A surface that mixes exposed charges, free backbone groups and patches of hydrocarbon poses a chemical problem: a binder must displace water from it and offer each part something better in return. Such a site lies among the helices and loops of our target, an isochorismatase-like domain-containing protein from Halomonadaceae. The binder is a nanobody, and residues are numbered sequentially along each chain, not by an antibody scheme. Every structure here is predicted, and every effect comes from comparing computed interfaces rather than from measurement.

Target sequence: MSATALLLIDAQNSFTARDYWQAERYQAFVPPLRRLIDAAHAAAMPLVRILHAEPGGGTPFDPALGLVTPLLEFTDRAAVTFTKRVHNAFTDTGLEAWLREHGIRRVVICGIRTEQCCETTARMTPRPGGRDGVTFSARCGSS

Starting nanobody: DVQLVESGGGLVQPGGSLRLSCAASESSFSLYLMAWYRQGPGEQRELVAVINSFGGTKYADSVKGRFTISRDNAKNMVYLLMSNLRPEDTAVYYCNRGGRSPWGQGTQVTVSS

Predicted structure:
Amino acid sequence: MSATALLLIDAQNSFTARDYWQAERYQAFVPPLRRLIDAAHAAAMPLVRILHAEPGGGTPFDPALGLVTPLLEFTDRAAVTFTKRVHNAFTDTGLEAWLREHGIRRVVICGIRTEQCCETTARMTPRPGGRDGVTFSARCGSS
Amino acid sequence: DVQLVESGGGLVQPGGSLRLSCAASESSFSLYLMAWYRQGPGEQRELVAVINSFGGTKYADSVKGRFTISRDNAKNMVYLLMSNLRPEDTAVYYCNRGGRSPWGQGTQVTVSS
Repeated sequence: MSATALLLIDAQNSFTARDYWQAERYQAFVPPLRRLIDAAHAAAMPLVRILHAEPGGGTPFDPALGLVTPLLEFTDRAAVTFTKRVHNAFTDTGLEAWLREHGIRRVVICGIRTEQCCETTARMTPRPGGRDGVTFSARCGSS
Repeated sequence: DVQLVESGGGLVQPGGSLRLSCAASESSFSLYLMAWYRQGPGEQRELVAVINSFGGTKYADSVKGRFTISRDNAKNMVYLLMSNLRPEDTAVYYCNRGGRSPWGQGTQVTVSS
């Protein structure tokens, strides 16, 4: 297993139901995101899926409504799937522990959420067991 | 918001077929994921099927192979073709945009001998 993981954040059906959903921009992001995921598979990089849930709200992000599920274009098998309730993927998830347990020292962050969500997660990614900070590149589908 | 009106429900025997329709008041719904939900007596509303703006579909396990969701964006319509119906499919069926309030009145499907 690679020391680098691909974090796929918020690539879920819930966003397609929001007023701000931009189908043409999503269409333009599908090919490059597909290529990134395929390259990660080819490099034996584990795919870590992170979904966002807001239970009890009666919104598209309420798991009871069935849309906290992978976007139909990105249903790849993930090594692990976490569910978060805030922008930061590390908050109240097992993500940090999972990364350490599997010797992951770098993450590549991608998804269709706003740049703010991807940036927040990147800034809080755990440091590897050395002086160097986490080095990664991100491609967010939110713009 | 888009106004959504469900129709096509009725009484049908086990093994029968029924086609539900969902009419939208505005064409903008073609940009969104549309869903059919159902709610049986005393049960919570459950997702049955979704269709996204690219025509991708997903079904609840309980209806896979029996139900087909489709859309006609030129007519602002979403359909649910239900085949091989069973008594447990009895419910009020709702067309909705991803769980957004308000919900329509729904259309009753009753599968009974």

In the starting model, the binder's CDR1 meets target N13 and L67, CDR2 lies against target Y26, Q27, L72 and E73, and CDR3 reaches the target loop from A17 to D19. The framework contributes too: binder Y37 packs against target L65 and hydrogen-bonds to its backbone, while binder L47 rests on target G66. Each mutant is built on the working design, the best so far, and compared with it.

The first mutant combines Y32S in CDR1 with G98N in CDR3. Binder Y32 grazes target T16, R18 and D19, and binder G98 grazes target A17, P60 and L67. The predicted verdict is strongly destabilizing for binding. No reliable pose emerges, so there are no new contacts to inspect. Losing the ring or crowding the glycine's space could each be responsible, and we keep the starting design.

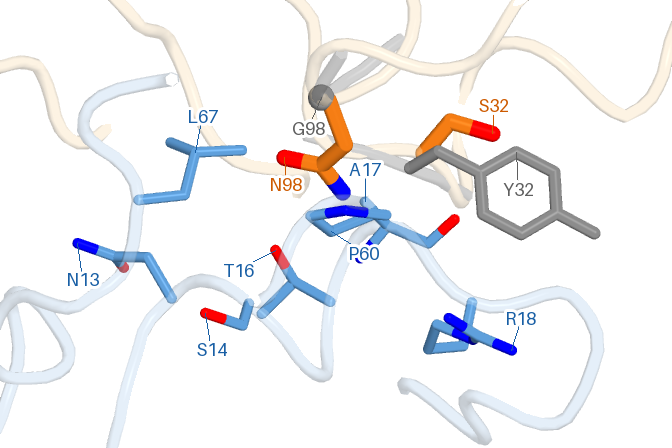
Y32S and G98N laid onto the earlier pose near target T16, A17, R18, P60 and L67, with old side chains gray, new ones orange and target residues blue. Here and below, any dashes link polar atoms that lie close in one sampled model; the text counts only contacts that most of the models share.

L31K changes a CDR1 leucine that only brushes target W21 and A23. It is worth a look because it hardly moves predicted binding. The lysine packs against target A23, while binder R97 loses its hydrogen bond to the backbone of target R18. This peripheral position seems to tolerate a charge, but the mutation is not kept.

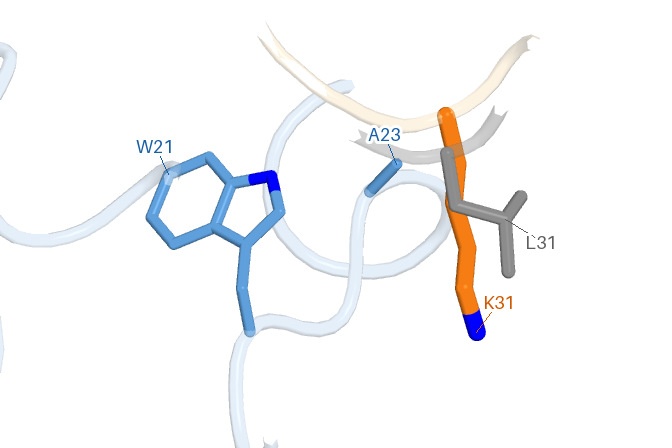
L31K beside target W21 and A23.

Next come T57E and R97K together. Binder T57 has marginal contact with target L72, whereas binder R97 hydrogen-bonds to the backbone of target A17 and R18 and forms a salt bridge with D19. I'd call the pair a predicted loser for binding. E57 remains marginal, and K97 merely grazes target A17. Lysine keeps the charge but lacks arginine's flat array of hydrogen-bond donors, a plausible cause, although T57E may share the blame.

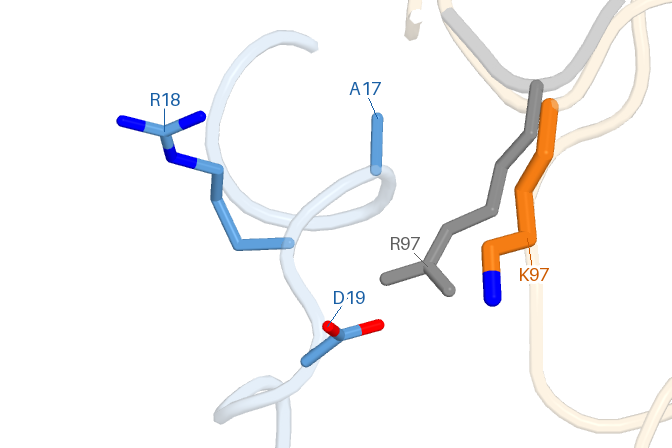
R97K beside target A17, R18 and D19.

F54S replaces the CDR2 ring that packs against target Y26, Q27 and E73. Its computed effect on binding is a probable impairment, and a large one. The mutant cannot be placed with confidence. Serine is small and polar, so it presumably leaves bare the surface that phenylalanine covers.

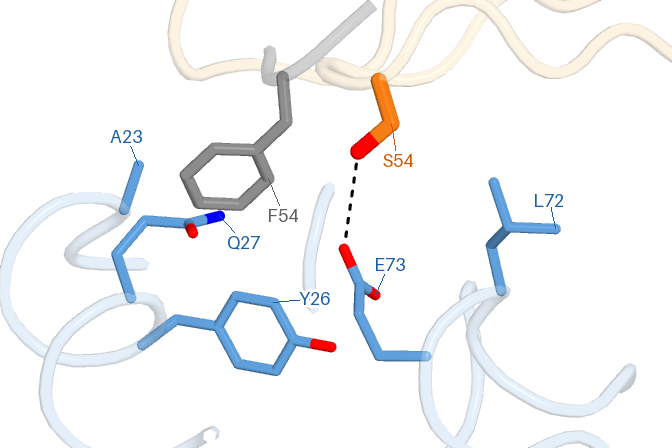
F54S near target Y26, Q27 and E73.

G56A adds a methyl group where a CDR2 glycine just reaches target L72. Relative to the working design, it improves predicted binding. The alanine now packs against that leucine, and binder R100 gains packing on target A17. The methyl probably fills a small hydrophobic gap, and it may also stiffen the loop. G56A enters the working design.

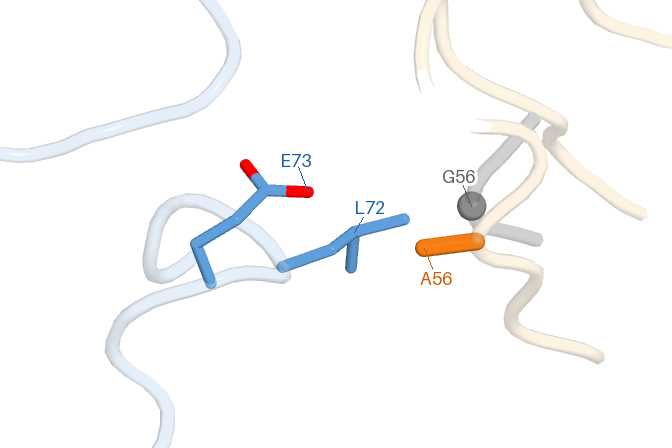
G56A beside target L72 and E73.

L31K is now made on this background, where binder L31 packs against target A23. Here it keeps predicted binding about steady. The lysine only skims target W21 and A23, and two hydrogen bonds to the target backbone disappear, from binder R97 to R18 and from binder R100 to A17. Those losses apparently cost little, and the working design stays as it is.

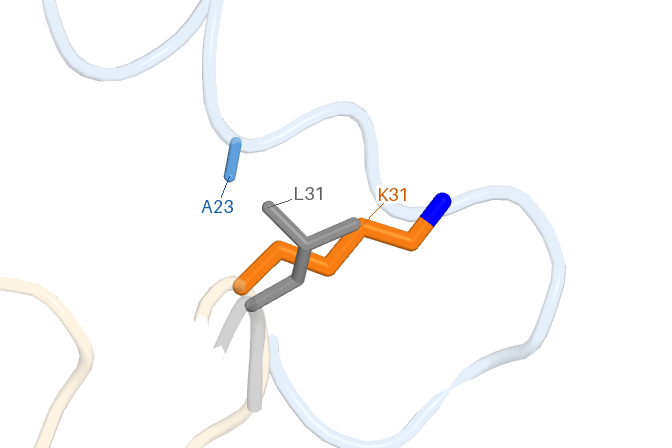
L31K beside target A23.

Another mutant pairs L33F with N52T. Binder L33 packs against target N13, while binder N52 packs against target L72 and hydrogen-bonds to E73. The computed verdict is severely destabilizing, with no trustworthy pose. Phenylalanine may be too bulky, or threonine too short to reach the glutamate, and this mutant cannot separate the two.

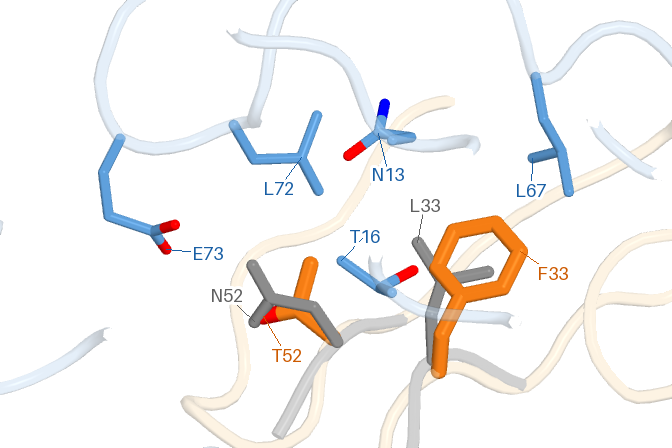
L33F and N52T laid onto the earlier pose near target N13, L67, L72 and E73.

N52M changes that asparagine alone, the binder's partner for target L72 and E73. It deserves attention because it greatly impairs predicted binding. Again the complex has no dependable pose. Methionine could offer packing, but its side chain cannot donate a hydrogen bond, which suggests that the glutamate needs a polar partner here.

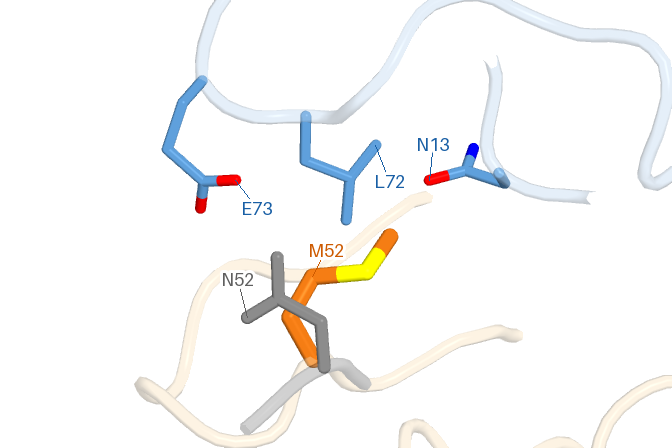
N52M laid onto the earlier pose near target N13, L72 and E73.

K58P replaces a CDR2 lysine that lies against target L72. I'd call it a heavy loser for predicted binding. No convincing complex is found. Proline removes the long aliphatic stem, lacks a backbone NH and restricts the chain, so either lost packing or a distorted CDR2 could explain the result.

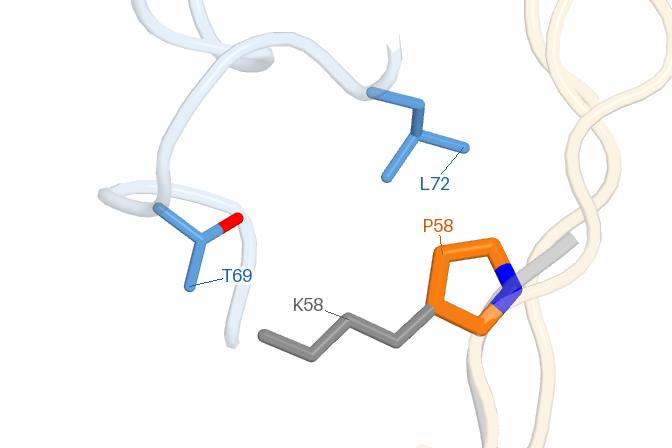
K58P laid onto the earlier pose near target T69 and L72.

R97N alters the binder arginine that now hydrogen-bonds to the backbone of target R18 and pairs with D19. The prediction for binding is a probable impairment. Asparagine makes only glancing contact with target A17. Being short and neutral, it likely cannot supply either the reach or the charge that this loop accepts from arginine.

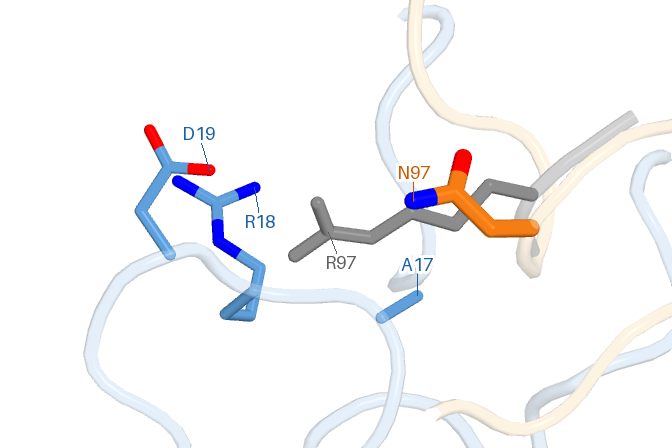
R97N beside target A17, R18 and D19.

L31K appears next with F54L. Binder L31 packs against target A23, and binder F54 against target Y26, Q27 and E73. What this mutant does to predicted binding is improve it. L54 keeps all three partners, K31 grazes target W21 and A23, and binder R97 loses its bond to the backbone of target R18. Since L31K alone is neutral on this same background, F54L is the likely source of the gain. Set beside serine, leucine suggests that the position needs hydrophobic bulk but not a ring, though the contacts do not explain its advantage over phenylalanine. Both mutations are carried forward.

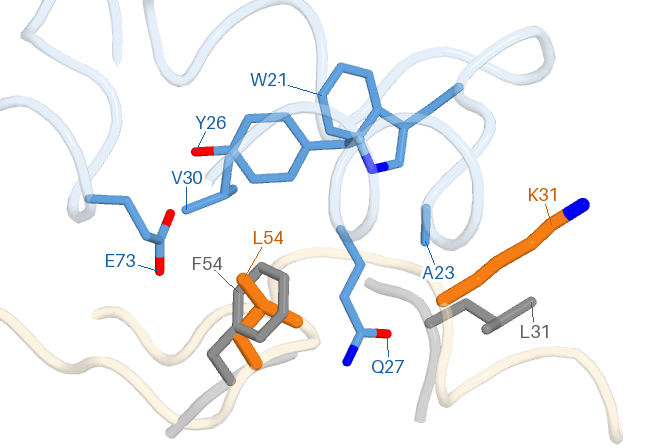
F54L and L31K near target W21, A23, Y26, Q27, V30 and E73.

N52L and R97W are then made together. Binder N52 still engages target L72 and E73, while binder R97 bonds to the backbone of target A17 and pairs with D19. Here the mutations lower predicted binding sharply, leaving no credible pose. Each removes a partner for a target carboxylate, which fits the earlier results at both positions, but their shares are unknown.

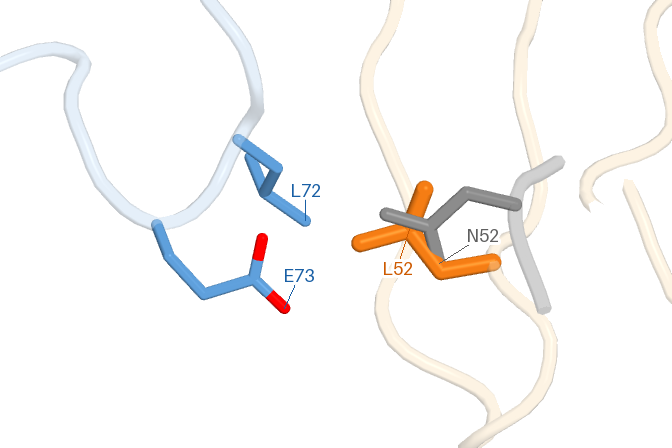
N52L beside target L72 and E73.

G98D puts an acid in place of the CDR3 glycine that lightly touches target A17, P60 and L67. The predicted verdict is strongly destabilizing for binding. The aspartate packs against target A17, but binder Y37 loses its packing on target L65 and binder R97 its bond to the A17 backbone. A polar side chain in this snug, nonpolar spot may push the partners out of register, which could also apply to the earlier G98N.

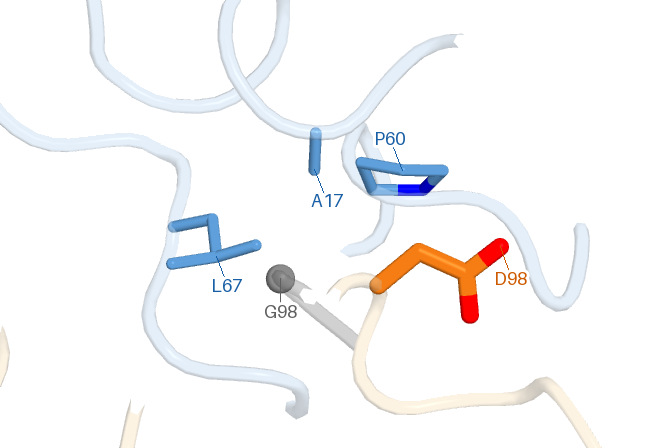
G98D among target A17, P60 and L67.

R97N is tested on the current working design, where the arginine holds the backbone of target A17 and the carboxylate of D19. It is instructive because it again impairs predicted binding. The asparagine once more just brushes target A17. The same result on two backgrounds strengthens the case that arginine's length and charge matter.

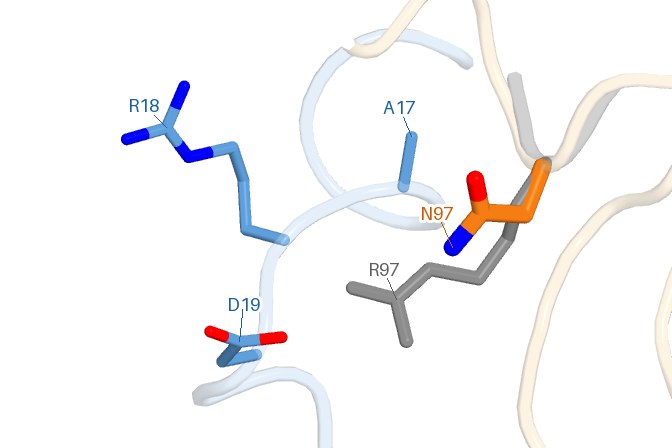
R97N near target A17, R18 and D19.

A56F and T57F place two rings in CDR2, where binder A56 packs against target L72 and binder T57 scarcely meets it. I'd call this mutant a predicted loser by a wide margin. F56 packs against target L72 and E73, F57 stays marginal, and binder V50 gains contact with target L72. The added contacts do not explain the loss. The rings may strain the loop, but neither can be singled out.

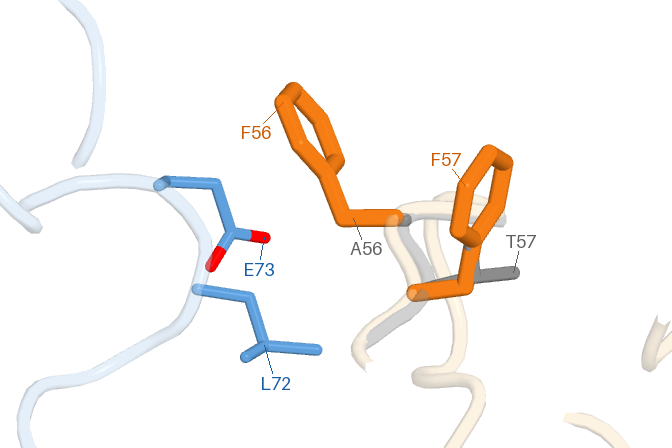
A56F and T57F beside target L72 and E73.

R100M replaces the other CDR3 arginine, which also forms a salt bridge with target D19. Its computed effect on binding is a probable improvement. Methionine gives up the bridge and packs against target A17, R18 and P60. Binder Y32 gains packing on target A17, and binder L33 both packs against target T16 and makes a backbone-to-backbone hydrogen bond with it. With binder R97 already serving the aspartate, a flexible nonpolar chain seems more useful than a second charge, and may let CDR1 settle closer. R100M joins the working design.

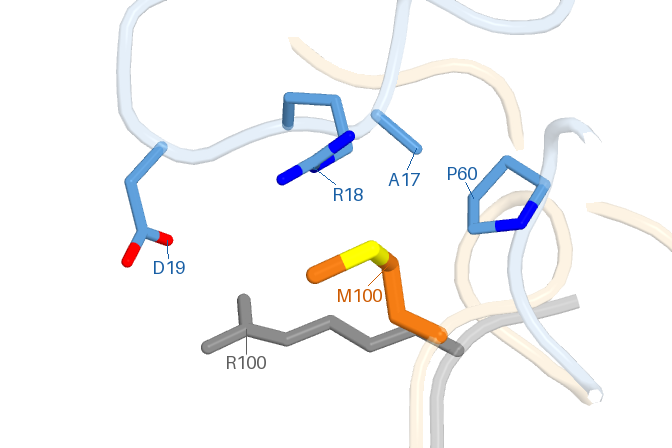
R100M near target A17, R18, D19 and P60.

L33I reshapes the binder leucine that packs against target N13 and T16 and shares that backbone hydrogen bond. Relative to the working design, it does essentially nothing to predicted binding. Isoleucine keeps these interactions and adds target A17 and L67, while binder Y32 gains target R18. The two isomers appear to fill the space about equally well despite the extra contacts, and leucine stays.

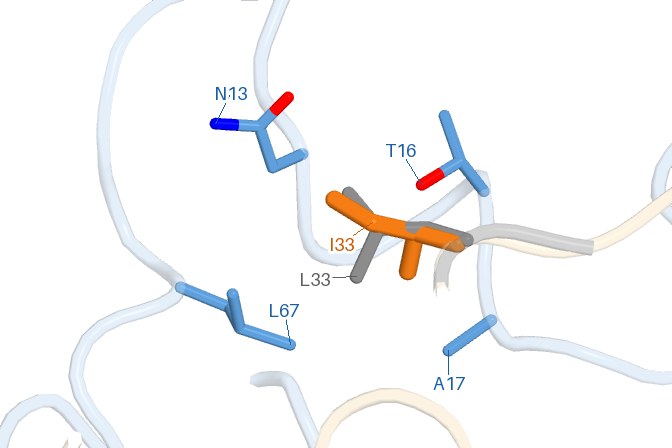
L33I among target N13, T16, A17 and L67.

The best design overall carries L31K, F54L, G56A and R100M. Its modelled interface is confident, and it is predicted to bind far better than the starting nanobody.

Final sequence: DVQLVESGGGLVQPGGSLRLSCAASESSFSKYLMAWYRQGPGEQRELVAVINSLGATKYADSVKGRFTISRDNAKNMVYLLMSNLRPEDTAVYYCNRGGMSPWGQGTQVTVSS

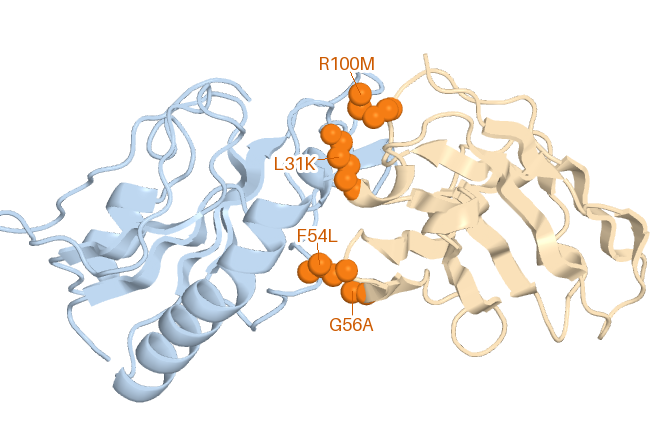
The final complex, with the target pale blue, the binder pale orange and the side chains that differ from the start as orange spheres.

For this target, the predictions favor two polar anchors surrounded by well-fitted hydrophobic packing. The anchors are binder N52, donating a hydrogen bond to target E73, and binder R97, engaging target D19 and the backbone of A17. Around them, the models prefer leucine at binder position 54 against target Y26, Q27 and E73, alanine at 56 against target L72, and methionine at 100 against target A17, R18 and P60. Binder position 33 accepts leucine or isoleucine beside target N13 and T16, and 31 accepts leucine or lysine. Binder Y32 and K58 add packing, as do the framework's Y37 and L47, which are never varied.

The predictions argue against replacing either anchor, or putting serine at binder position 54, proline at 58, an acid in place of G98, or paired rings at 56 and 57. They favor side chains whose size and polarity match the local surface, and extra contacts alone are no guarantee of a better design.